A proline, the second of an adjacent pair in a target loop, sat at the centre of the binding site on UPF0235 protein ENQ64_17640, from a Betaproteobacteria bacterium.

Target sequence: MTGEKTDSRTRAAADLPAWVSAVAAGTELALHIQPGARRSAVLGVHAGRLKVAIQSPPVEGRANGALVEFLAAALKVPRRQIALVAGERSRDKRVELRGVDPDTVARVLAPPDGTE

The starting design was a 93-residue helical minibinder: SEEELEELEEEIERDARRYTRMLKRFARMSKGERERERGRLFRSFKDLMKKMRAANAEEEEEEEDDEDFDYQGFFNRFLKEYLKEYGAGEEEQ

Predicted complex (target, then binder):
Amino acid sequence: MTGEKTDSRTRAAADLPAWVSAVAAGTELALHIQPGARRSAVLGVHAGRLKVAIQSPPVEGRANGALVEFLAAALKVPRRQIALVAGERSRDKRVELRGVDPDTVARVLAPPDGTE
Amino acid sequence: SEEELEELEEEIERDARRYTRMLKRFARMSKGERERERGRLFRSFKDLMKKMRAANAEEEEEEEDDEDFDYQGFFNRFLKEYLKEYGAGEEEQ
Repeated sequence: MTGEKTDSRTRAAADLPAWVSAVAAGTELALHIQPGARRSAVLGVHAGRLKVAIQSPPVEGRANGALVEFLAAALKVPRRQIALVAGERSRDKRVELRGVDPDTVARVLAPPDGTE
Repeated sequence: SEEELEELEEEIERDARRYTRMLKRFARMSKGERERERGRLFRSFKDLMKKMRAANAEEEEEEEDDEDFDYQGFFNRFLKEYLKEYGAGEEEQ
């Protein structure tokens, strides 16, 4: 286990979409949120952020909760592993996914075109 | 412009906070009072939803069909769920 090149993880991180970053706790997402949507769904990429439509009413805090619920269901992880770390009051948010592999996140949340 | 979008987003945030306070107060009203206040609550809801959807359209071309968005239905479902969770009066039994 020691003395070998573990660069494969680093290289995998370097090949990740712009909206996925490896961090010490796991994975960090850069998101652009469109609240008030008819359905929650990944829509594509917007200025280097993963664009996500979120079905939520215009109530303070509900969009953030709906986002966390959407991610938890999509990634199949408990809500407690998901933390909003920036952009609480902004459409541009950053979310930390504790204990979740960046490669897994990139595959699961890939936009519908499948090759991002 | 970016400045106009920022102003709109700030207005949305402020209105959402105010609407949330209205909603919390509404949940503590008696049923009779709620019947009188429901129209005002819905109008505030709809107004705010329209602003949010307009901000989405400003960022890119319109994605949602404005004419077919069921503001009333969405409001009714949301309000029912909200009152179940936060309504001070008994909901059942």

All structures and outcomes here were computed predictions, with nothing measured in a laboratory.

That proline, target P58, lay against binder Y19 of helix 1 and F45, L48, M49 and M52 of helix 2. Further along helix 2, polar side chains met target H32, Q34, K51 and R91, while helix 3 rested on the stretch from target Q55 to V59. Each design was made from the best one so far, the incumbent, and compared with it.

## Design 1: L23F

Binder L23, in helix 1, only grazed target V59. Replacing it with phenylalanine was predicted to weaken binding, and the starting design remained the incumbent. The mutant could not be placed reliably on the target, so its contacts were unknown. The ring may have been too bulky for this position.

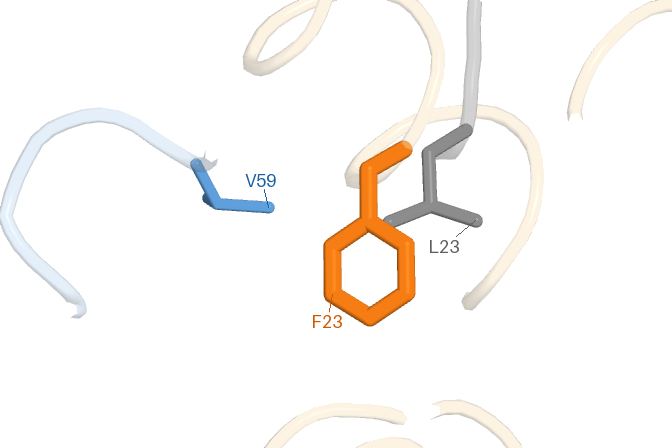
Binder L23F beside target V59, with the old side chain gray, the new one orange and the target blue. In every panel, a dashed line is a polar contact in that particular model; the description keeps to bonds found in a majority of the models.

## Design 2: E60N

In helix 2, binder E60 hydrogen-bonded to target Q34 and lay against target K51, forming a salt bridge. With asparagine there, the modelled interface improved greatly, and E60N was carried forward.

N60 hydrogen-bonded to both partners. Nearby, binder E59 gained a hydrogen bond to target Q34, and binder M49 reached target P57, although binder E13 lost its salt bridge to target R89. A shorter, neutral amide, able to both donate and accept hydrogen bonds, may have let the helix settle better against the target's strands.

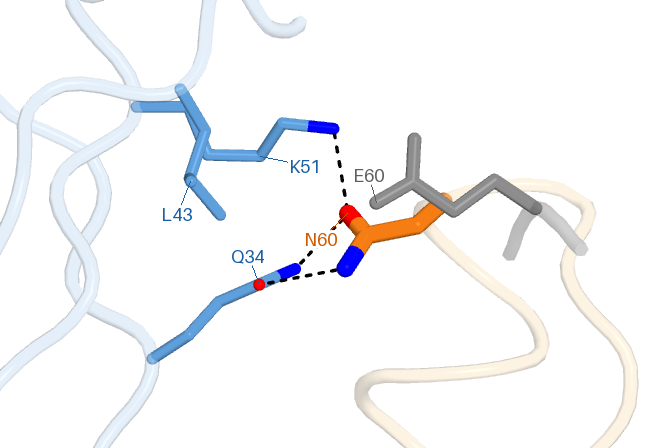
Binder E60N with target Q34, L43 and K51, the old binder superimposed on the new pose.

## Design 3: F45N and D68G

This design changed binder F45, which rested on target P57 from helix 2, and binder D68, a loop residue that skimmed target R38. The modelled interface deteriorated, and neither mutation was kept. N45 contacted target P58 instead, and the G68 backbone hydrogen-bonded to R38. Losing an aromatic face against proline was a plausible cost, though the added flexibility of glycine could also have mattered.

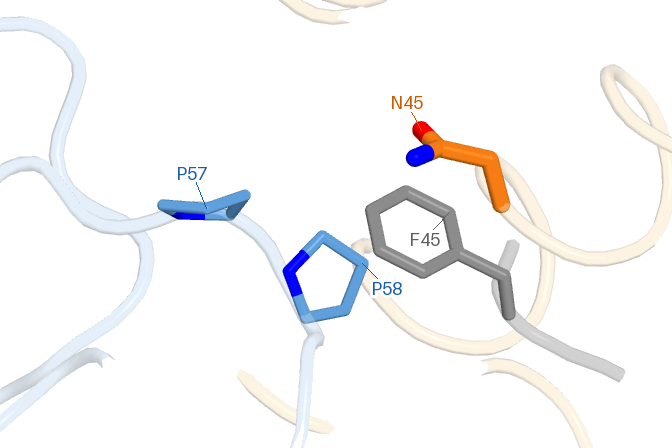
Binder F45N next to target P57 and P58.

## Design 4: D47S and E64P

Neither binder D47, in helix 2, nor E64, in the following loop, had a lasting contact with the target. Changing them to serine and proline left predicted binding about the same, so the incumbent stayed. The new residues made no consistent contact either. Target R38 gained a salt bridge with binder D65 and a hydrogen bond to the backbone of binder D68, with no evident net benefit.

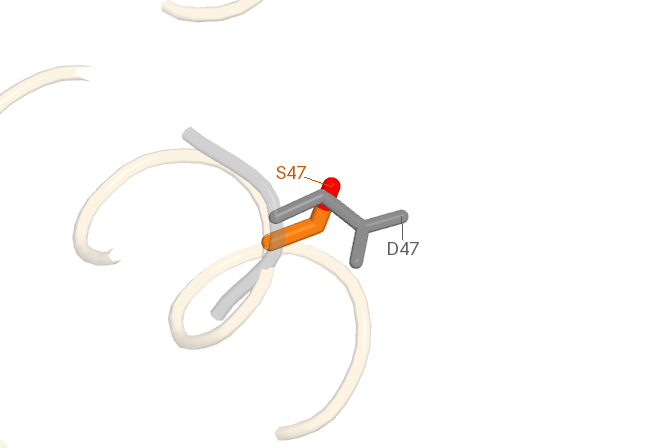
Binder D47S, with no target residue near enough to be drawn.

## Design 5: Y19R and N60D

Arginine replaced binder Y19, which leaned on target V59, and aspartate replaced binder N60, the hydrogen-bond partner of target Q34 and K51. Together they were predicted to weaken binding severely, and both were dropped.

R19 only brushed target P58, while D60 kept the bond to Q34 and formed a salt bridge with K51. Lost aromatic cover over the loop, the return of an acid to position 60, or both could have been responsible.

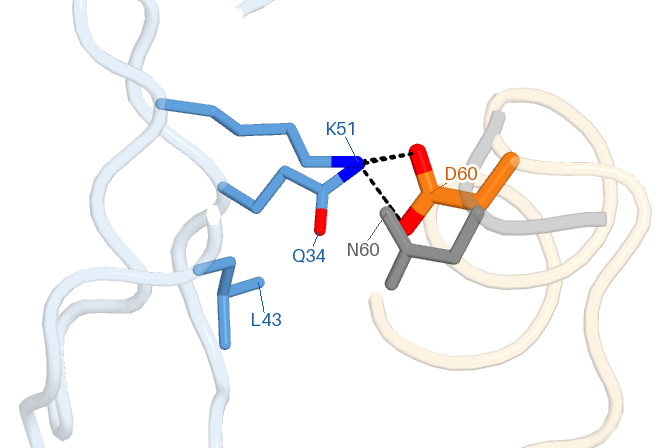
Binder N60D among target Q34, L43 and K51.

## Design 6: F45V and F74Y

Two binder phenylalanines were mutated: F45, against target P57, and F74 of helix 3, which lay along target Q55, S56 and P57. The modelled interface deteriorated sharply, leaving the incumbent in place.

V45 met target P58 instead, Y74 lost S56, and binder M49 came away from target G36 and P57. A smaller side chain on one side and an added hydroxyl on the other probably disturbed the fit around the prolines, but their shares could not be separated.

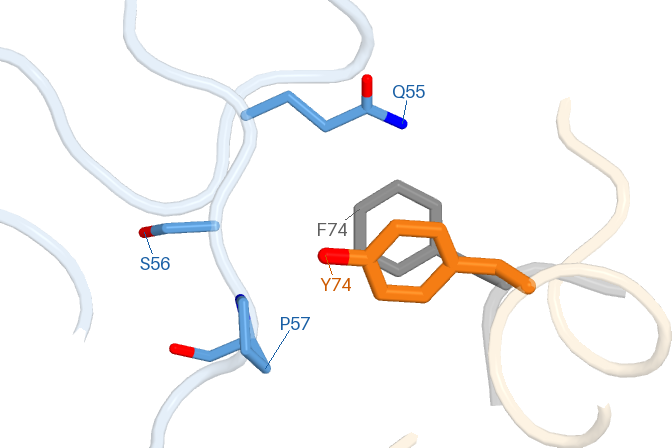
Binder F74Y along target Q55, S56 and P57, the old binder superimposed on the new pose.

## Design 7: K24R and E59K

Binder K24, in helix 1, had a marginal contact with target E60. Binder E59, in helix 2, hydrogen-bonded to target H32 and Q34 and formed a salt bridge with target R91. K24R with E59K was predicted to weaken binding greatly and was discarded.

No dependable bound arrangement emerged. The charge reversal was the likelier cause, since lysine would repel R91 and could not accept hydrogen bonds, but it was not tested alone.

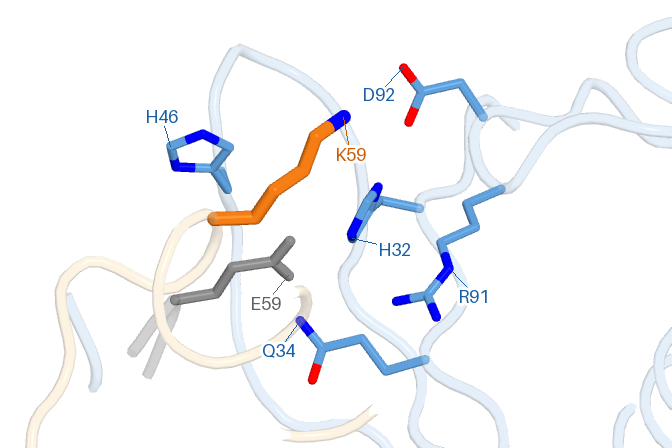
Binder E59K with target H32, Q34, H46, R91 and D92.

## Design 8: L48F and F69H

Binder L48 sat against target P58, and binder F69, in the loop before helix 3, lay on target R38. With phenylalanine and histidine in their respective places, the modelled interface deteriorated, and the incumbent held.

F48 still touched P58, and H69 stayed on R38 and added a hydrogen bond to it. The contacts therefore did not explain the decline.

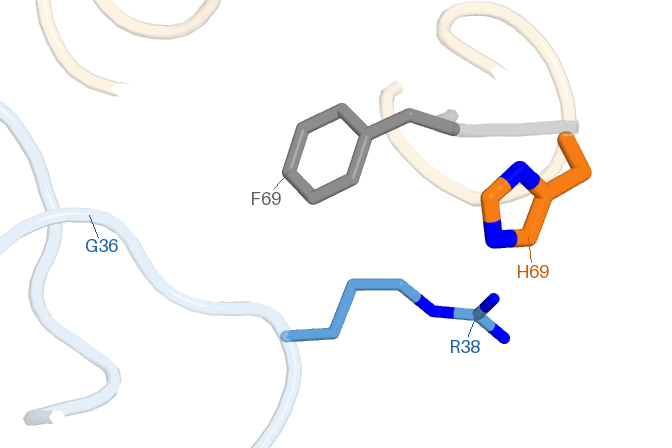
Binder F69H near target G36 and R38.

## Design 9: R53K

From helix 2, binder R53 hydrogen-bonded to the backbone of target G36, close to the like charge of target R38. Lysine alone at this position was predicted to weaken binding by a wide margin, so arginine stayed.

K53 lost the backbone bond and scarcely reached R38, and binder M49 shifted from target P57 to P58. Because the charge was unchanged, the reach and hydrogen-bonding geometry of arginine's guanidinium group were probably what mattered.

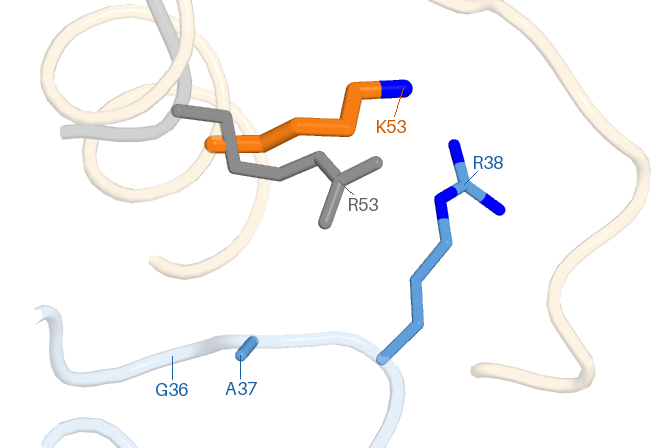
Binder R53K beside target G36, A37 and R38.

## Design 10: L23V and M52Q

Valine replaced binder L23, at the fringe of target V59, and glutamine replaced binder M52, which contacted target P35 and P58. The modelled interface improved, and this design became the incumbent.

V23 had no persistent target contact, while Q52 still met both prolines. Binder E59 gained contact with target H32 and a hydrogen bond to target H46. Glutamine may have suited the border between nonpolar and polar surfaces, or the smaller valine may have eased the fit; neither could be credited alone.

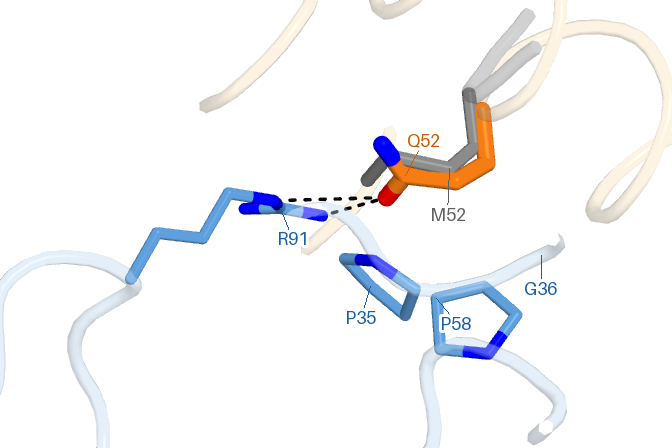
Binder M52Q amid target P35, G36, P58 and R91.

## Design 11: I12N

In the new incumbent, binder I12 of helix 1 nestled against target P58. Mutation to asparagine was predicted to weaken binding and was not retained. N12 made no stable target contact, and binder F78 moved from target S56 toward V59 and R62. The likely cost was the loss of a hydrophobic partner for the proline ring.

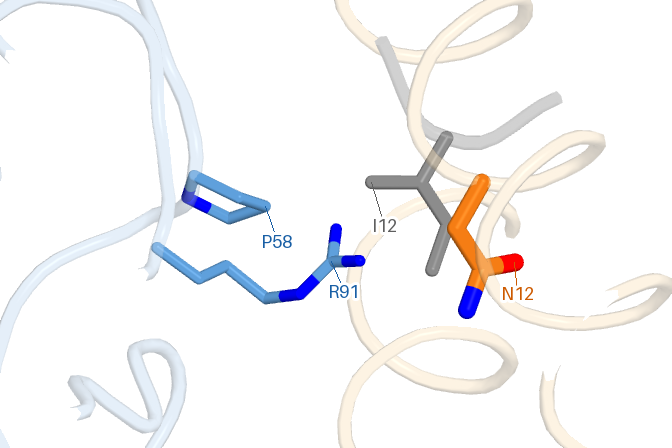
Binder I12N with target P58 and R91.

## Design 12: I12V

The same binder isoleucine, against target P58, was next shortened to valine. The modelled interface was essentially unchanged, and the incumbent kept I12. V12 preserved the P58 contact. Taken with the asparagine result, this suggested that the position needed nonpolar character but could spare a carbon.

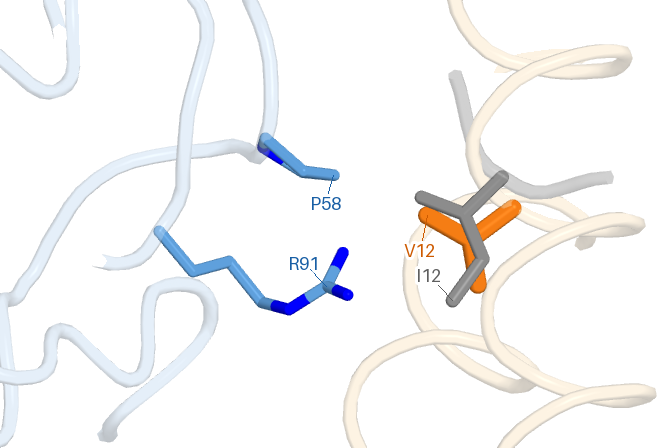
Binder I12V with target P58 and R91.

## Design 13: E9R and A16I

On helix 1, binder E9 lightly touched target R91, and binder A16 just reached target P58. Introducing arginine and isoleucine made little difference to predicted binding, and neither was adopted.

R9 lay against R91 despite their shared positive charge, and I16 made fuller contact with P58. Added packing may have offset the repulsion, or both effects may simply have been small.

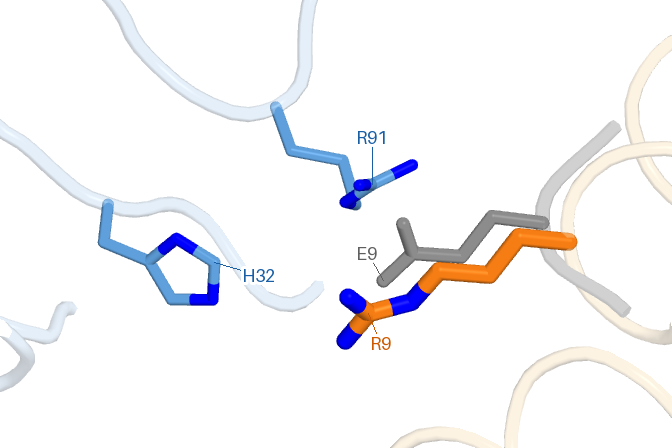
Binder E9R near target H32 and R91.

## Design 14: F45A and E81A

Alanine replaced both binder F45, on target P57, and binder E81 of helix 3, which glanced off target R62. The modelled interface deteriorated badly, and the pair was rejected.

A45 hardly reached target P58, and A81 had no lasting contact. Binder M49 also lost target G36 and P57, and binder Q52 lost target P35. Removing the ring probably loosened this face of helix 2, consistent with the other F45 replacements, although each came with a second mutation.

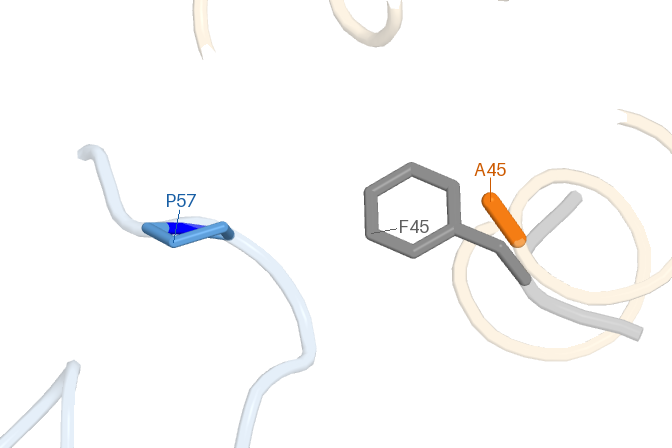
Binder F45A beside target P57.

## Design 15: E9L and A16E

Binder E9 and A16, still only in passing contact with target R91 and P58 respectively, became leucine and glutamate. The combination was predicted to strengthen binding, and both mutations entered the incumbent.

L9 lay along R91, and E16 stretched across target P58, V59 and E60. Binder R17, Y19 and T20 also gained contacts on that loop, while binder M49 lost target P57, Q52 lost target P58, and E59 lost its bond to target H46. Closer seating of helix 1 probably outweighed those losses, though either mutation might have driven it.

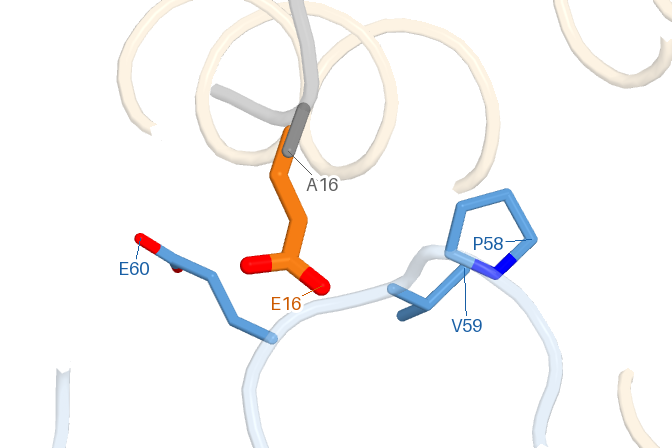
Binder A16E with target P58, V59 and E60.

## Design 16: E16K and Q52Y

Lysine replaced binder E16, which spanned target P58 to E60. Tyrosine replaced binder Q52, which touched target P35 and hydrogen-bonded through its backbone to target R91. The modelled interface deteriorated, so E16 and Q52 remained.

K16 kept the same neighbours. Y52 covered target P35, G36 and P58 but lacked the bond to R91, and hydrogen bonds from binder R53 to G36 and binder N56 to R91 also disappeared. The large ring may have displaced this network, although the charge reversal could have contributed.

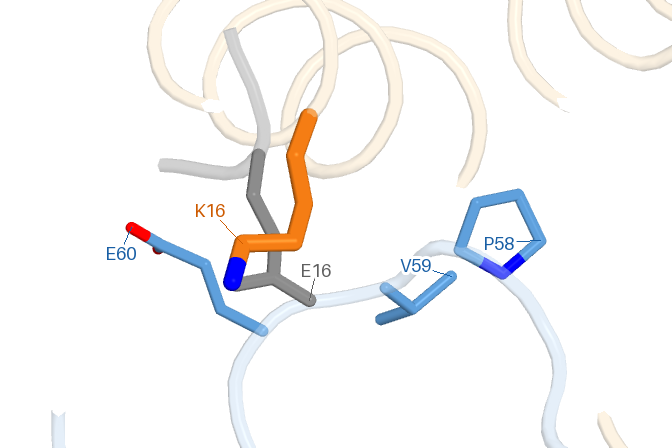
Binder E16K with target P58, V59 and E60.

## Design 17: E85Q

Binder E85, in helix 3, formed a salt bridge with target R62. Swapping the acid for glutamine left the modelled interface about as it was, and the incumbent stood. Q85 had no regular target contact, which suggested that this peripheral salt bridge contributed little.

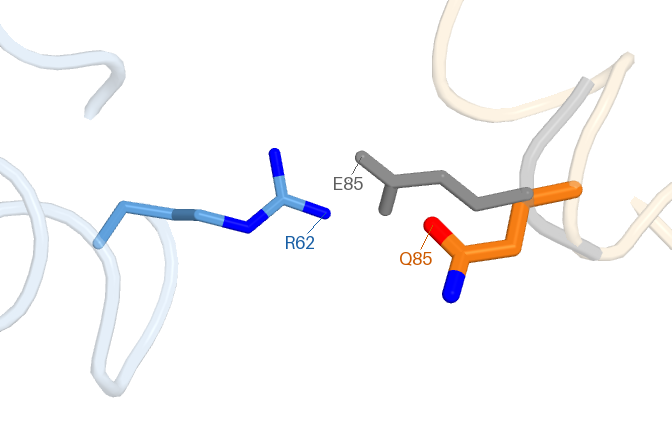
Binder E85Q near target R62.

## The final design

Design 15 was the best overall, carrying E9L, A16E, L23V, M52Q and E60N. It was predicted to bind far more strongly than the starting design, and its interface was modelled with confidence.

Final sequence: SEEELEELLEEIERDERRYTRMVKRFARMSKGERERERGRLFRSFKDLMKKQRAANAEENEEEEDDEDFDYQGFFNRFLKEYLKEYGAGEEEQ

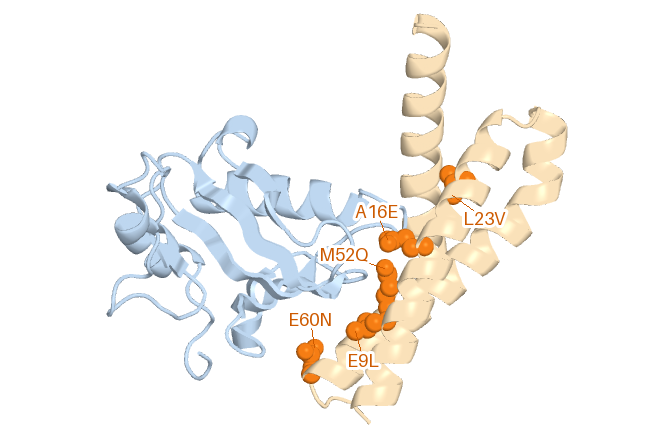
The whole final complex, with the target pale blue, the binder pale orange and side chains that differed from the start as orange spheres.

## What the predictions favored

The predictions favored a nonpolar cradle around target P57, P58 and V59. It included aromatic rings at binder positions 19, 45 and 74 and leucine at 48, all tested only in paired mutations, with isoleucine or valine at 12. Binder M49 and F78 also lined it but were never varied. Binder L9 with E16, and V23 with Q52, were favored as pairs.

Beside the cradle, the models preferred precisely placed polar groups on the binder: arginine at 53 for the backbone of target G36, glutamate at 59 for target H32, Q34 and R91, and asparagine at 60 for target Q34 and K51. Single mutations made positions 53 and 60 the clearest cases.

The mutations to avoid were lysine at binder 53, asparagine at 12, phenylalanine at 23 and a return to an acid at 60. Paired mutations also argued against shrinking binder F45, reversing the charge at 59, or putting rings at 48 and 52. Salt bridges alone were a poor guide to predicted binding: the one to target R62 was dispensable, and the one to target K51 was outdone by a neutral amide.